The starting design is a helical minibinder of 94 residues, and its target is a WD40 repeat protein from Gammaproteobacteria.

Target sequence: MVINKMLGLFKKDKSDSYVESVLNIPSSSEKWLPVLQVAVGGLTEVGFSHKQNHLLLVVSSSGRSVYNCINGEKLARDYSDHADWYSPLSLICKGIGPLSHEDISISGLCGGGLPMYNRYGESLVRVAPQWPLELLIWCPKNKDALTVGHQDGCIRLASDHFICTGFSWDGEFIVSATSSDFTVWCRK

Starting design: GPLTEEEQERLYEAIDRMLDSPDPEAFARLPSLLQRAYRAIRAFLAMLEENGYTPEEIEELKQAALAALREHGPDSLVIRIAETMEVVREDAAQ

In silico complex, binder last:
Amino acid sequence: MVINKMLGLFKKDKSDSYVESVLNIPSSSEKWLPVLQVAVGGLTEVGFSHKQNHLLLVVSSSGRSVYNCINGEKLARDYSDHADWYSPLSLICKGIGPLSHEDISISGLCGGGLPMYNRYGESLVRVAPQWPLELLIWCPKNKDALTVGHQDGCIRLASDHFICTGFSWDGEFIVSATSSDFTVWCRK
Amino acid sequence: GPLTEEEQERLYEAIDRMLDSPDPEAFARLPSLLQRAYRAIRAFLAMLEENGYTPEEIEELKQAALAALREHGPDSLVIRIAETMEVVREDAAQ
Repeated sequence: MVINKMLGLFKKDKSDSYVESVLNIPSSSEKWLPVLQVAVGGLTEVGFSHKQNHLLLVVSSSGRSVYNCINGEKLARDYSDHADWYSPLSLICKGIGPLSHEDISISGLCGGGLPMYNRYGESLVRVAPQWPLELLIWCPKNKDALTVGHQDGCIRLASDHFICTGFSWDGEFIVSATSSDFTVWCRK
Repeated sequence: GPLTEEEQERLYEAIDRMLDSPDPEAFARLPSLLQRAYRAIRAFLAMLEENGYTPEEIEELKQAALAALREHGPDSLVIRIAETMEVVREDAAQ
């Protein structure tokens, strides 16, 4: 009976070939170099500058900071309480230091989003073969982490409970952020 | 940190309610993987209605899909949905 066949497909216990293939996606690559791995307690949002794509604003419960993703340097830090510089309903945080004259689009707990596709035809996808733990997968042009047989060249960048992931606006950097840290990769 | 079992159960219950009564605000608050799962289940249930399955059959398959979501996670659910939709197409072609 057709219904019983469909119920069987939902109930089968054996790991799907998709799940096994995703777990086999390699985690190391010559393509993406980690340039920042920073602990930030109470991290809530991140945002790349639209004007200076290598600069990342990081917002936390204890203020905000700006990082240079080319060399990994922290360029500015502000410990002030959240005030007029933080506009989560508008998805905006005022910059500091080298970003002091720019409103930065932020993404994370406030909502928002960073690009999950870029000008090179590459994509980022979040998958959870071991739900609720998520994997962040980078896919080269014309590849797809969600399709067995189309995963060649895909790279598993991180495994965590992300509040934000995405490309910088020019596609040269990738960020992943959790409530307690962030990582940035630079294109090699 | 990781979603607790209580947090996960609230999300699954929200999906069940949204399948009965669409709620765009609740949908927008779902994690993206659960948004995909919701859309897959909704498309599957619509296909069952279009192919003349009874309300009782549709409810049984809805609950099986939700159980698979809980047991195997959203990625596995989406795959199982695609497989079951192919079974529906094959049956309809006879």

The binder sits across two patches. Its helices 3, 4 and 5 gather around the target's N-terminal helix, where Met6 and Phe10 offer a hydrophobic surface. Helix 1, part of helix 3 and the start of helix 5 meet the target's stretch from Val127 to Glu134, including the loop that carries Trp131 and Pro132. Between the patches, the binder's Asp75 hydrogen-bonds to the target's Tyr18 and to the backbone of its Ala128.

All structures and binding outcomes here are computational predictions, and none has been measured experimentally. Each candidate mutates the parent, meaning the best binder so far, and is compared with it.

## Candidate 1: R36W

Arg36, in the binder's helix 3, only grazes the target's Arg126 and Leu146. According to the structural model, R36W leaves binding essentially unaffected. The tryptophan packs against Leu146, but this added hydrophobic contact seems too modest to matter. The starting design remains the parent.

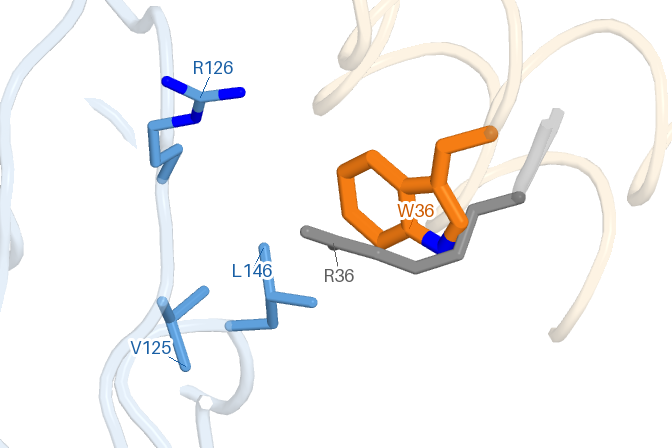
R36W near the target's Val125, Arg126 and Leu146, with the old side chain in gray, the new one in orange and target residues in blue. The close-ups each come from a single predicted structure, whose polar contacts are dashed; only those that persist from model to model count as bonds in the text.

## Candidate 2: Q8L

Gln8, in helix 1, rests on the target's Pro132. Applied to this binder, Q8L is predicted to be beneficial for binding. Leucine keeps that contact and also reaches the target's Trp131, although the binder's Asp75 loses its packing on Tyr18 and Ala128. An aliphatic side chain probably suits the neighboring tryptophan and proline rings better than a polar amide does. Q8L is carried forward.

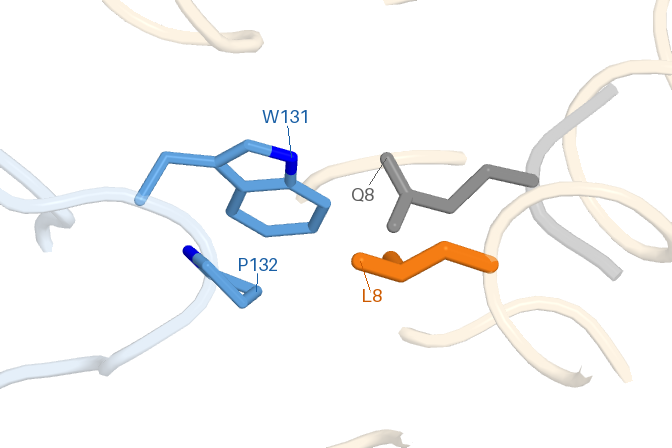
Q8L beside the target's Trp131 and Pro132.

## Candidate 3: H72N+S76I

His72, in helix 4, hydrogen-bonds to the backbone of the target's Lys12 and packs on its Asp13. Ser76, in helix 5, has no steady contact in this parent. With H72N+S76I, the binder may well bind the target more avidly, the model suggests.

Both new residues pack on the target's Lys14, whose long aliphatic stem can accommodate an isoleucine. The binder's Asp75 regains its hold on Tyr18 and its Arg36 bonds to the Arg126 backbone, while its Arg80 gives up backbone bonds to Phe10 and Lys12. The gain may come from this resettling, and neither mutation can be credited alone. Both enter the parent.

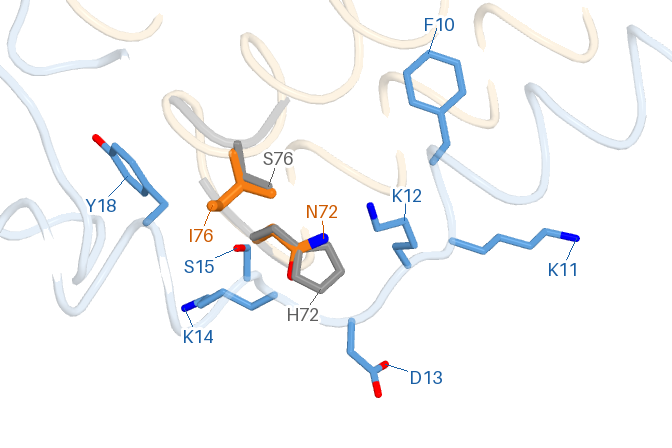
H72N+S76I beside the target's segment from Phe10 to Ser15, and Tyr18.

## Candidate 4: L3P+S32Y+R42A

Leu3, in the binder's N-terminal loop, brushes the target's Pro132. In helix 3, Ser32 hydrogen-bonds to the target's Arg126, and Arg42 has no lasting contact. Incorporating L3P+S32Y+R42A is expected to boost affinity.

Pro3 now packs on Pro132, Tyr32 lies against Arg126, and Ala42 makes no contact. Proline may stiffen the loop, and an aromatic ring is a good partner for arginine's flat, charged end, but the individual contributions are unresolved. All three are kept.

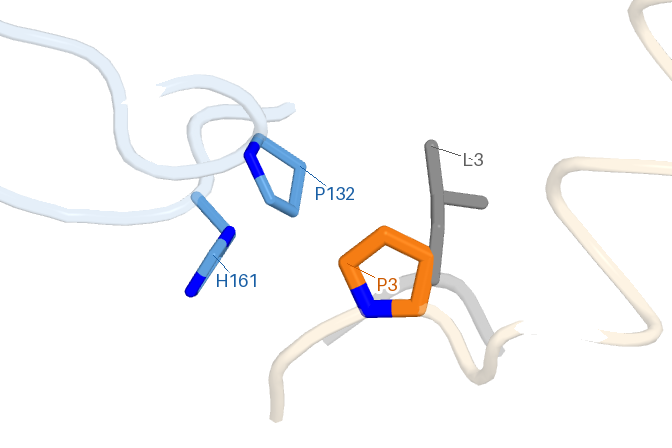
L3P near the target's Pro132 and His161.

## Candidate 5: E60F+E83G

Glu60, in helix 4, packs on the target's Leu7, while Glu83, in helix 5, lightly touches its Leu9 and Lys12. With E60F+E83G, the predicted affinity falls.

Phe60 covers the target's Ile3 as well as Leu7, whereas Gly83 touches nothing and the binder's Asn72 loses Lys14. Glycine may weaken helix 5, and it removes a negative charge near a lysine, which could outweigh any benefit from the ring. The pair is dropped.

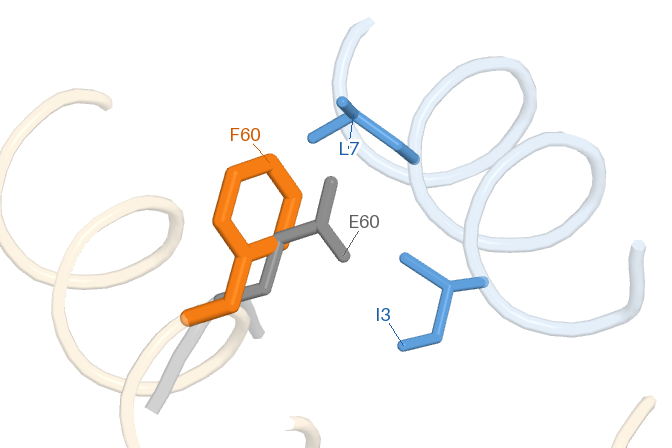
E60F beside the target's Ile3 and Leu7.

## Candidate 6: L11Q

Leu11, in helix 1, has no steady contact with the target. According to the structural model, L11Q leaves binding about where it was. Glutamine makes no contact either, which probably explains the indifference, and the parent stands.

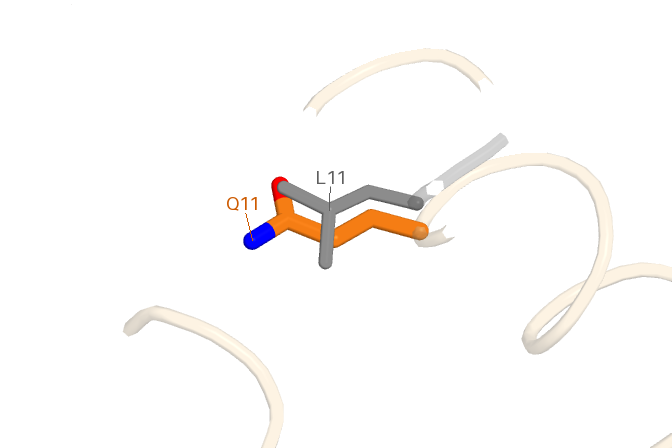
L11Q, with no target residue close enough to be drawn.

## Candidate 7: L8A+I81M

Leu8 packs on the target's Trp131, and Ile81, in helix 5, on its Phe10. Applied to the parent, L8A+I81M is predicted to be detrimental to binding.

Methionine still reaches Phe10, but alanine loses Trp131. Given the gain from Q8L, the shortened side chain at position 8 is the likelier cause, though a cost from I81M cannot be excluded. Neither is kept.

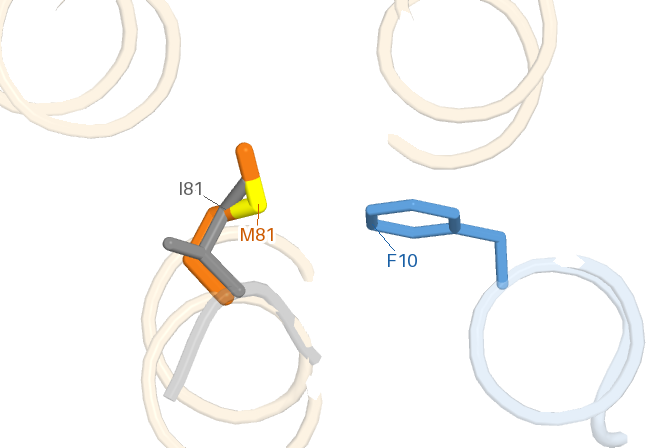
I81M beside the target's Phe10.

## Candidate 8: D91A

Asp91, toward the end of helix 5, packs on the target's Val2. With D91A, the modeled binder may well bind just as before. Alanine preserves the contact, suggesting that the carboxylate adds little at this edge of the interface. The parent is unchanged.

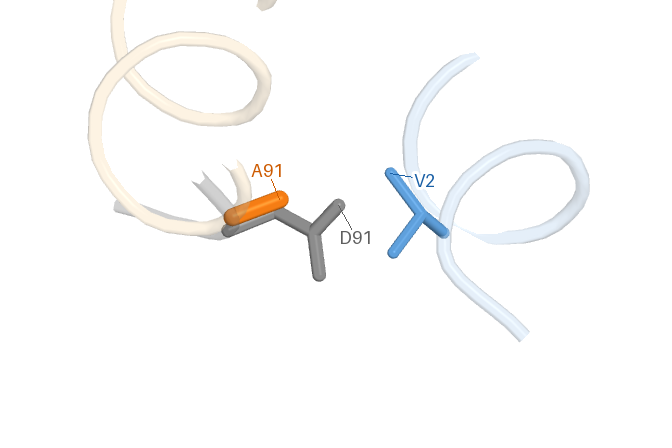
D91A beside the target's Val2.

## Candidate 9: E5P

Glu5, early in helix 1, does not engage the target. Incorporating E5P is not expected to alter affinity appreciably. Proline also stays clear of the target, and a helix generally tolerates it in the first turn. The mutation is not adopted.

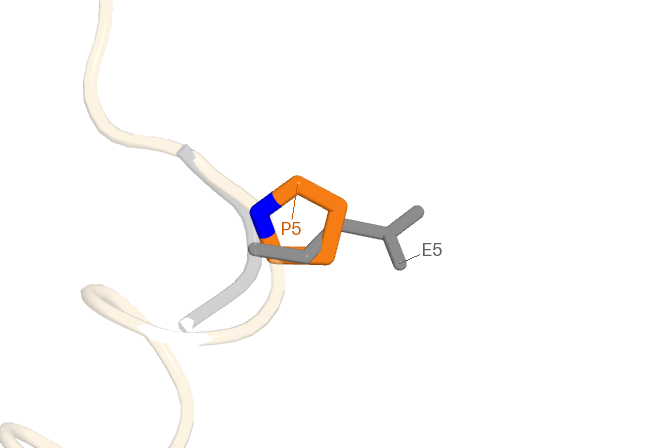
E5P, with no target residue near enough to show.

## Candidate 10: E6A+I41M+T84A

The binder's Glu6 (helix 1) and Ile41 (helix 3) lack steady target contacts, while Thr84 (helix 5) packs on the target's Met6, Leu9 and Phe10. With E6A+I41M+T84A, the computed affinity stays about where it was.

Ala6 and Met41 remain out of contact, and Ala84 retains Met6 and Phe10. The binder's Glu83 picks up Leu9 and its Leu77 meets Phe10, so neighbors may compensate for the smaller residue. The parent stays.

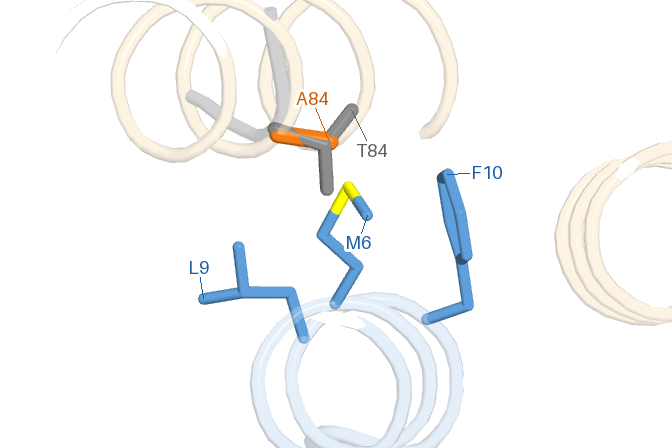
T84A against the target's Met6, Leu9 and Phe10.

## Candidate 11: A65K

Ala65, in helix 4, lies against the target's Phe10. According to the structural model, A65K decreases binding.

Lysine still touches the ring, but the binder's Ala68 loses Phe10, its Leu48 loses Met6, and its Arg80 no longer bonds to the Leu9 backbone. A long, charged side chain probably crowds this hydrophobic pocket and loosens the surrounding fit. Ala65 is retained.

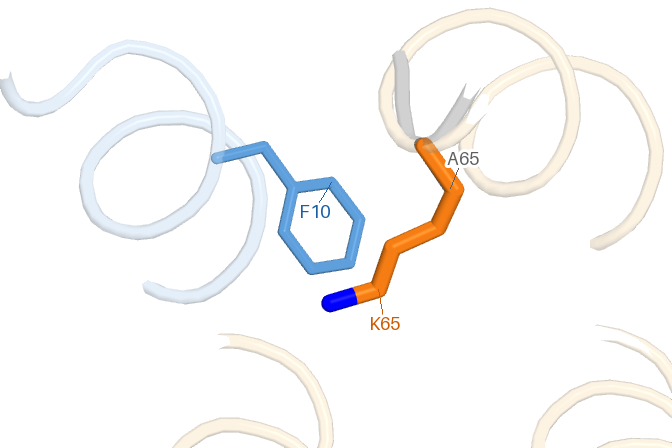
A65K beside the target's Phe10.

## Candidate 12: I81S+T84A

The binder's Ile81 and Thr84 both pack on the target's Phe10, and Thr84 also meets Met6 and Leu9. Applied to this binder, I81S+T84A is predicted to be roughly neutral for binding.

Ser81 only skims Phe10, while Ala84 keeps Met6 and Phe10. The binder's Leu77 closes on Phe10, and its Arg80 and Glu83 on Leu9, perhaps making up for the lost bulk. The pair is not carried forward.

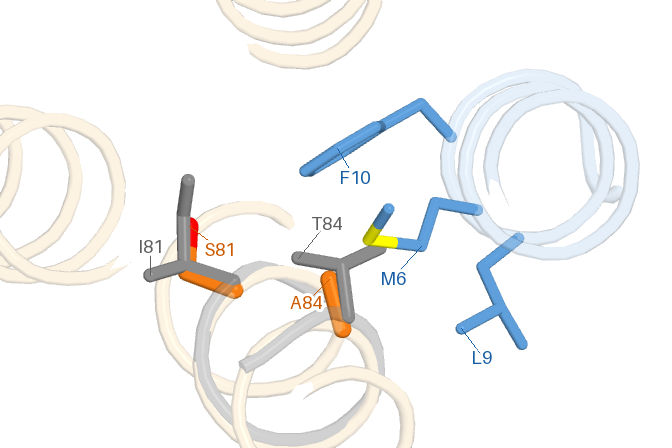
I81S+T84A near the target's Met6, Leu9 and Phe10.

## Candidate 13: A65G

Ala65 presents its methyl group to the target's Phe10. With A65G, the binder may well bind as it did before, by the model's estimate. Glycine hardly reaches the ring. Taken with A65K, this suggests that staying small matters more here than the methyl contact does. The parent keeps its alanine.

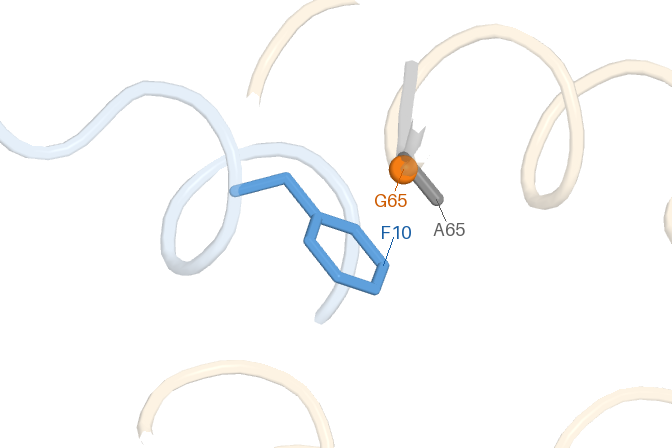
A65G beside the target's Phe10.

## Candidate 14: L8F+Y53R+D75P

Leu8 packs on the target's Trp131, and Tyr53, in the loop after helix 3, on its Met6. Asp75, in helix 5, hydrogen-bonds to the target's Tyr18 and Ala128 backbone, and packs on both residues as well as Val127 and Leu146. Incorporating L8F+Y53R+D75P is expected to reduce affinity.

Phe8 contacts Trp131 and Pro132, and Arg53 trades Met6 for Val2. Pro75 keeps its packing on Val127 and Ala128 but cannot donate a hydrogen bond or replace the carboxylate, and the binder's Arg36 also loses its bond to Arg126. The missing polar anchor is a plausible cause, although the other mutations may share the cost. All three are dropped.

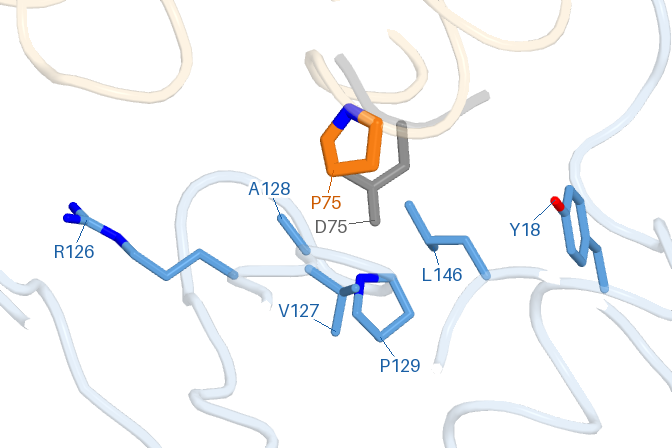
D75P among the target's Tyr18, Arg126 to Pro129, and Leu146.

## Candidate 15: A65G+G73N+D75E

Ala65 touches the target's Phe10, and Gly73, in the turn before helix 5, grazes its Trp131. Asp75 holds the target's Tyr18 and Ala128 through hydrogen bonds. With A65G+G73N+D75E, the predicted affinity falls sharply.

Gly65 again barely reaches Phe10. Asn73 adds packing on Ala128 and Trp131 and a bond to the Ala128 backbone, and Glu75 keeps aspartate's hydrogen bonds but loses Leu146. Elsewhere, the binder's Arg36 lets go of Arg126 and Leu146, and its Asn72 of Lys14.

These contacts do not readily explain so large a drop. Since A65G alone is tolerated, suspicion falls on the two larger residues, which may strain the turn or crowd the target. The parent stands.

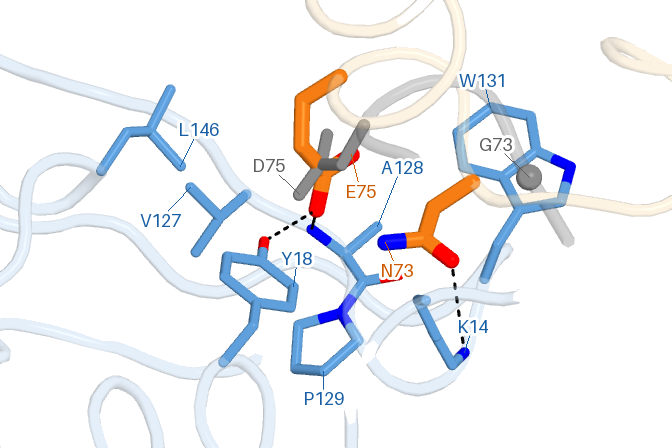
G73N+D75E near the target's Tyr18, Val127, Ala128, Trp131 and Leu146.

## Candidate 16: E49R+D91A

Glu49, in helix 3, has no steady target contact, and Asp91 rests on the target's Val2. According to the structural model, E49R+D91A leaves binding largely unaffected. Arg49 finds no partner and Ala91 again keeps Val2, so charge seems unimportant at these positions. Neither mutation is adopted.

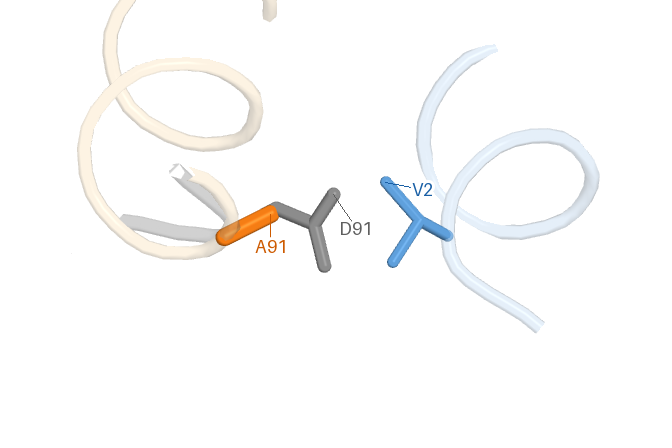
D91A next to the target's Val2.

## The resulting design and what the target favors

The best design is candidate 4, which carries L3P+Q8L+S32Y+R42A+H72N+S76I. It is predicted to bind far better than the starting design, and its interface is modeled with confidence.

Final design: GPPTEEELERLYEAIDRMLDSPDPEAFARLPYLLQRAYRAIAAFLAMLEENGYTPEEIEELKQAALAALRENGPDILVIRIAETMEVVREDAAQ

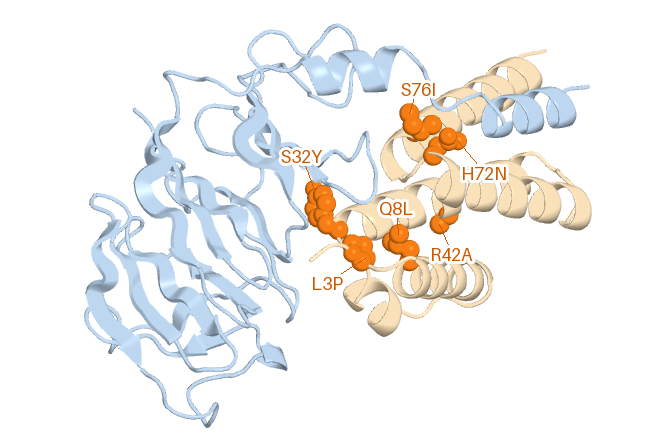
The whole final complex, with the target in pale blue, the binder in pale orange and the side chains that differ from the start as orange spheres.

At the target's Trp131 and Pro132, the predictions favor nonpolar cover. Leucine at binder position 8 is the only gain traced to a single mutation, and it works alongside Leu33, Leu34, Pro74 and a hydrogen bond from Tyr12. The binder's Pro3 on Pro132 and Tyr32 on Arg126 are supported as part of a group. So are its Asn72 and Ile76, which in the final model rest on the target's Lys14 and Tyr18, respectively.

Around the target's Met6 and Phe10, the predictions favor a close hydrophobic pocket, built from the binder's Phe44, Leu48, Tyr53 and Leu61 and the alanines at 64, 65 and 68. Position 65 should stay small, while 81 and 84 tolerate smaller residues. Between the patches, the models favor keeping Gly73 and Asp75, with the latter bonded to the target's Tyr18 and Ala128 backbone.

Lysine at 65 is predicted to weaken binding. Alanine at 8, glycine at 83, proline at 75 and enlargement of 73 and 75 also warrant caution, though each is seen only alongside other mutations. The changes tried at 5, 6, 11, 41, 49 and 91, away from the interface or at its edge, bring no predicted gain.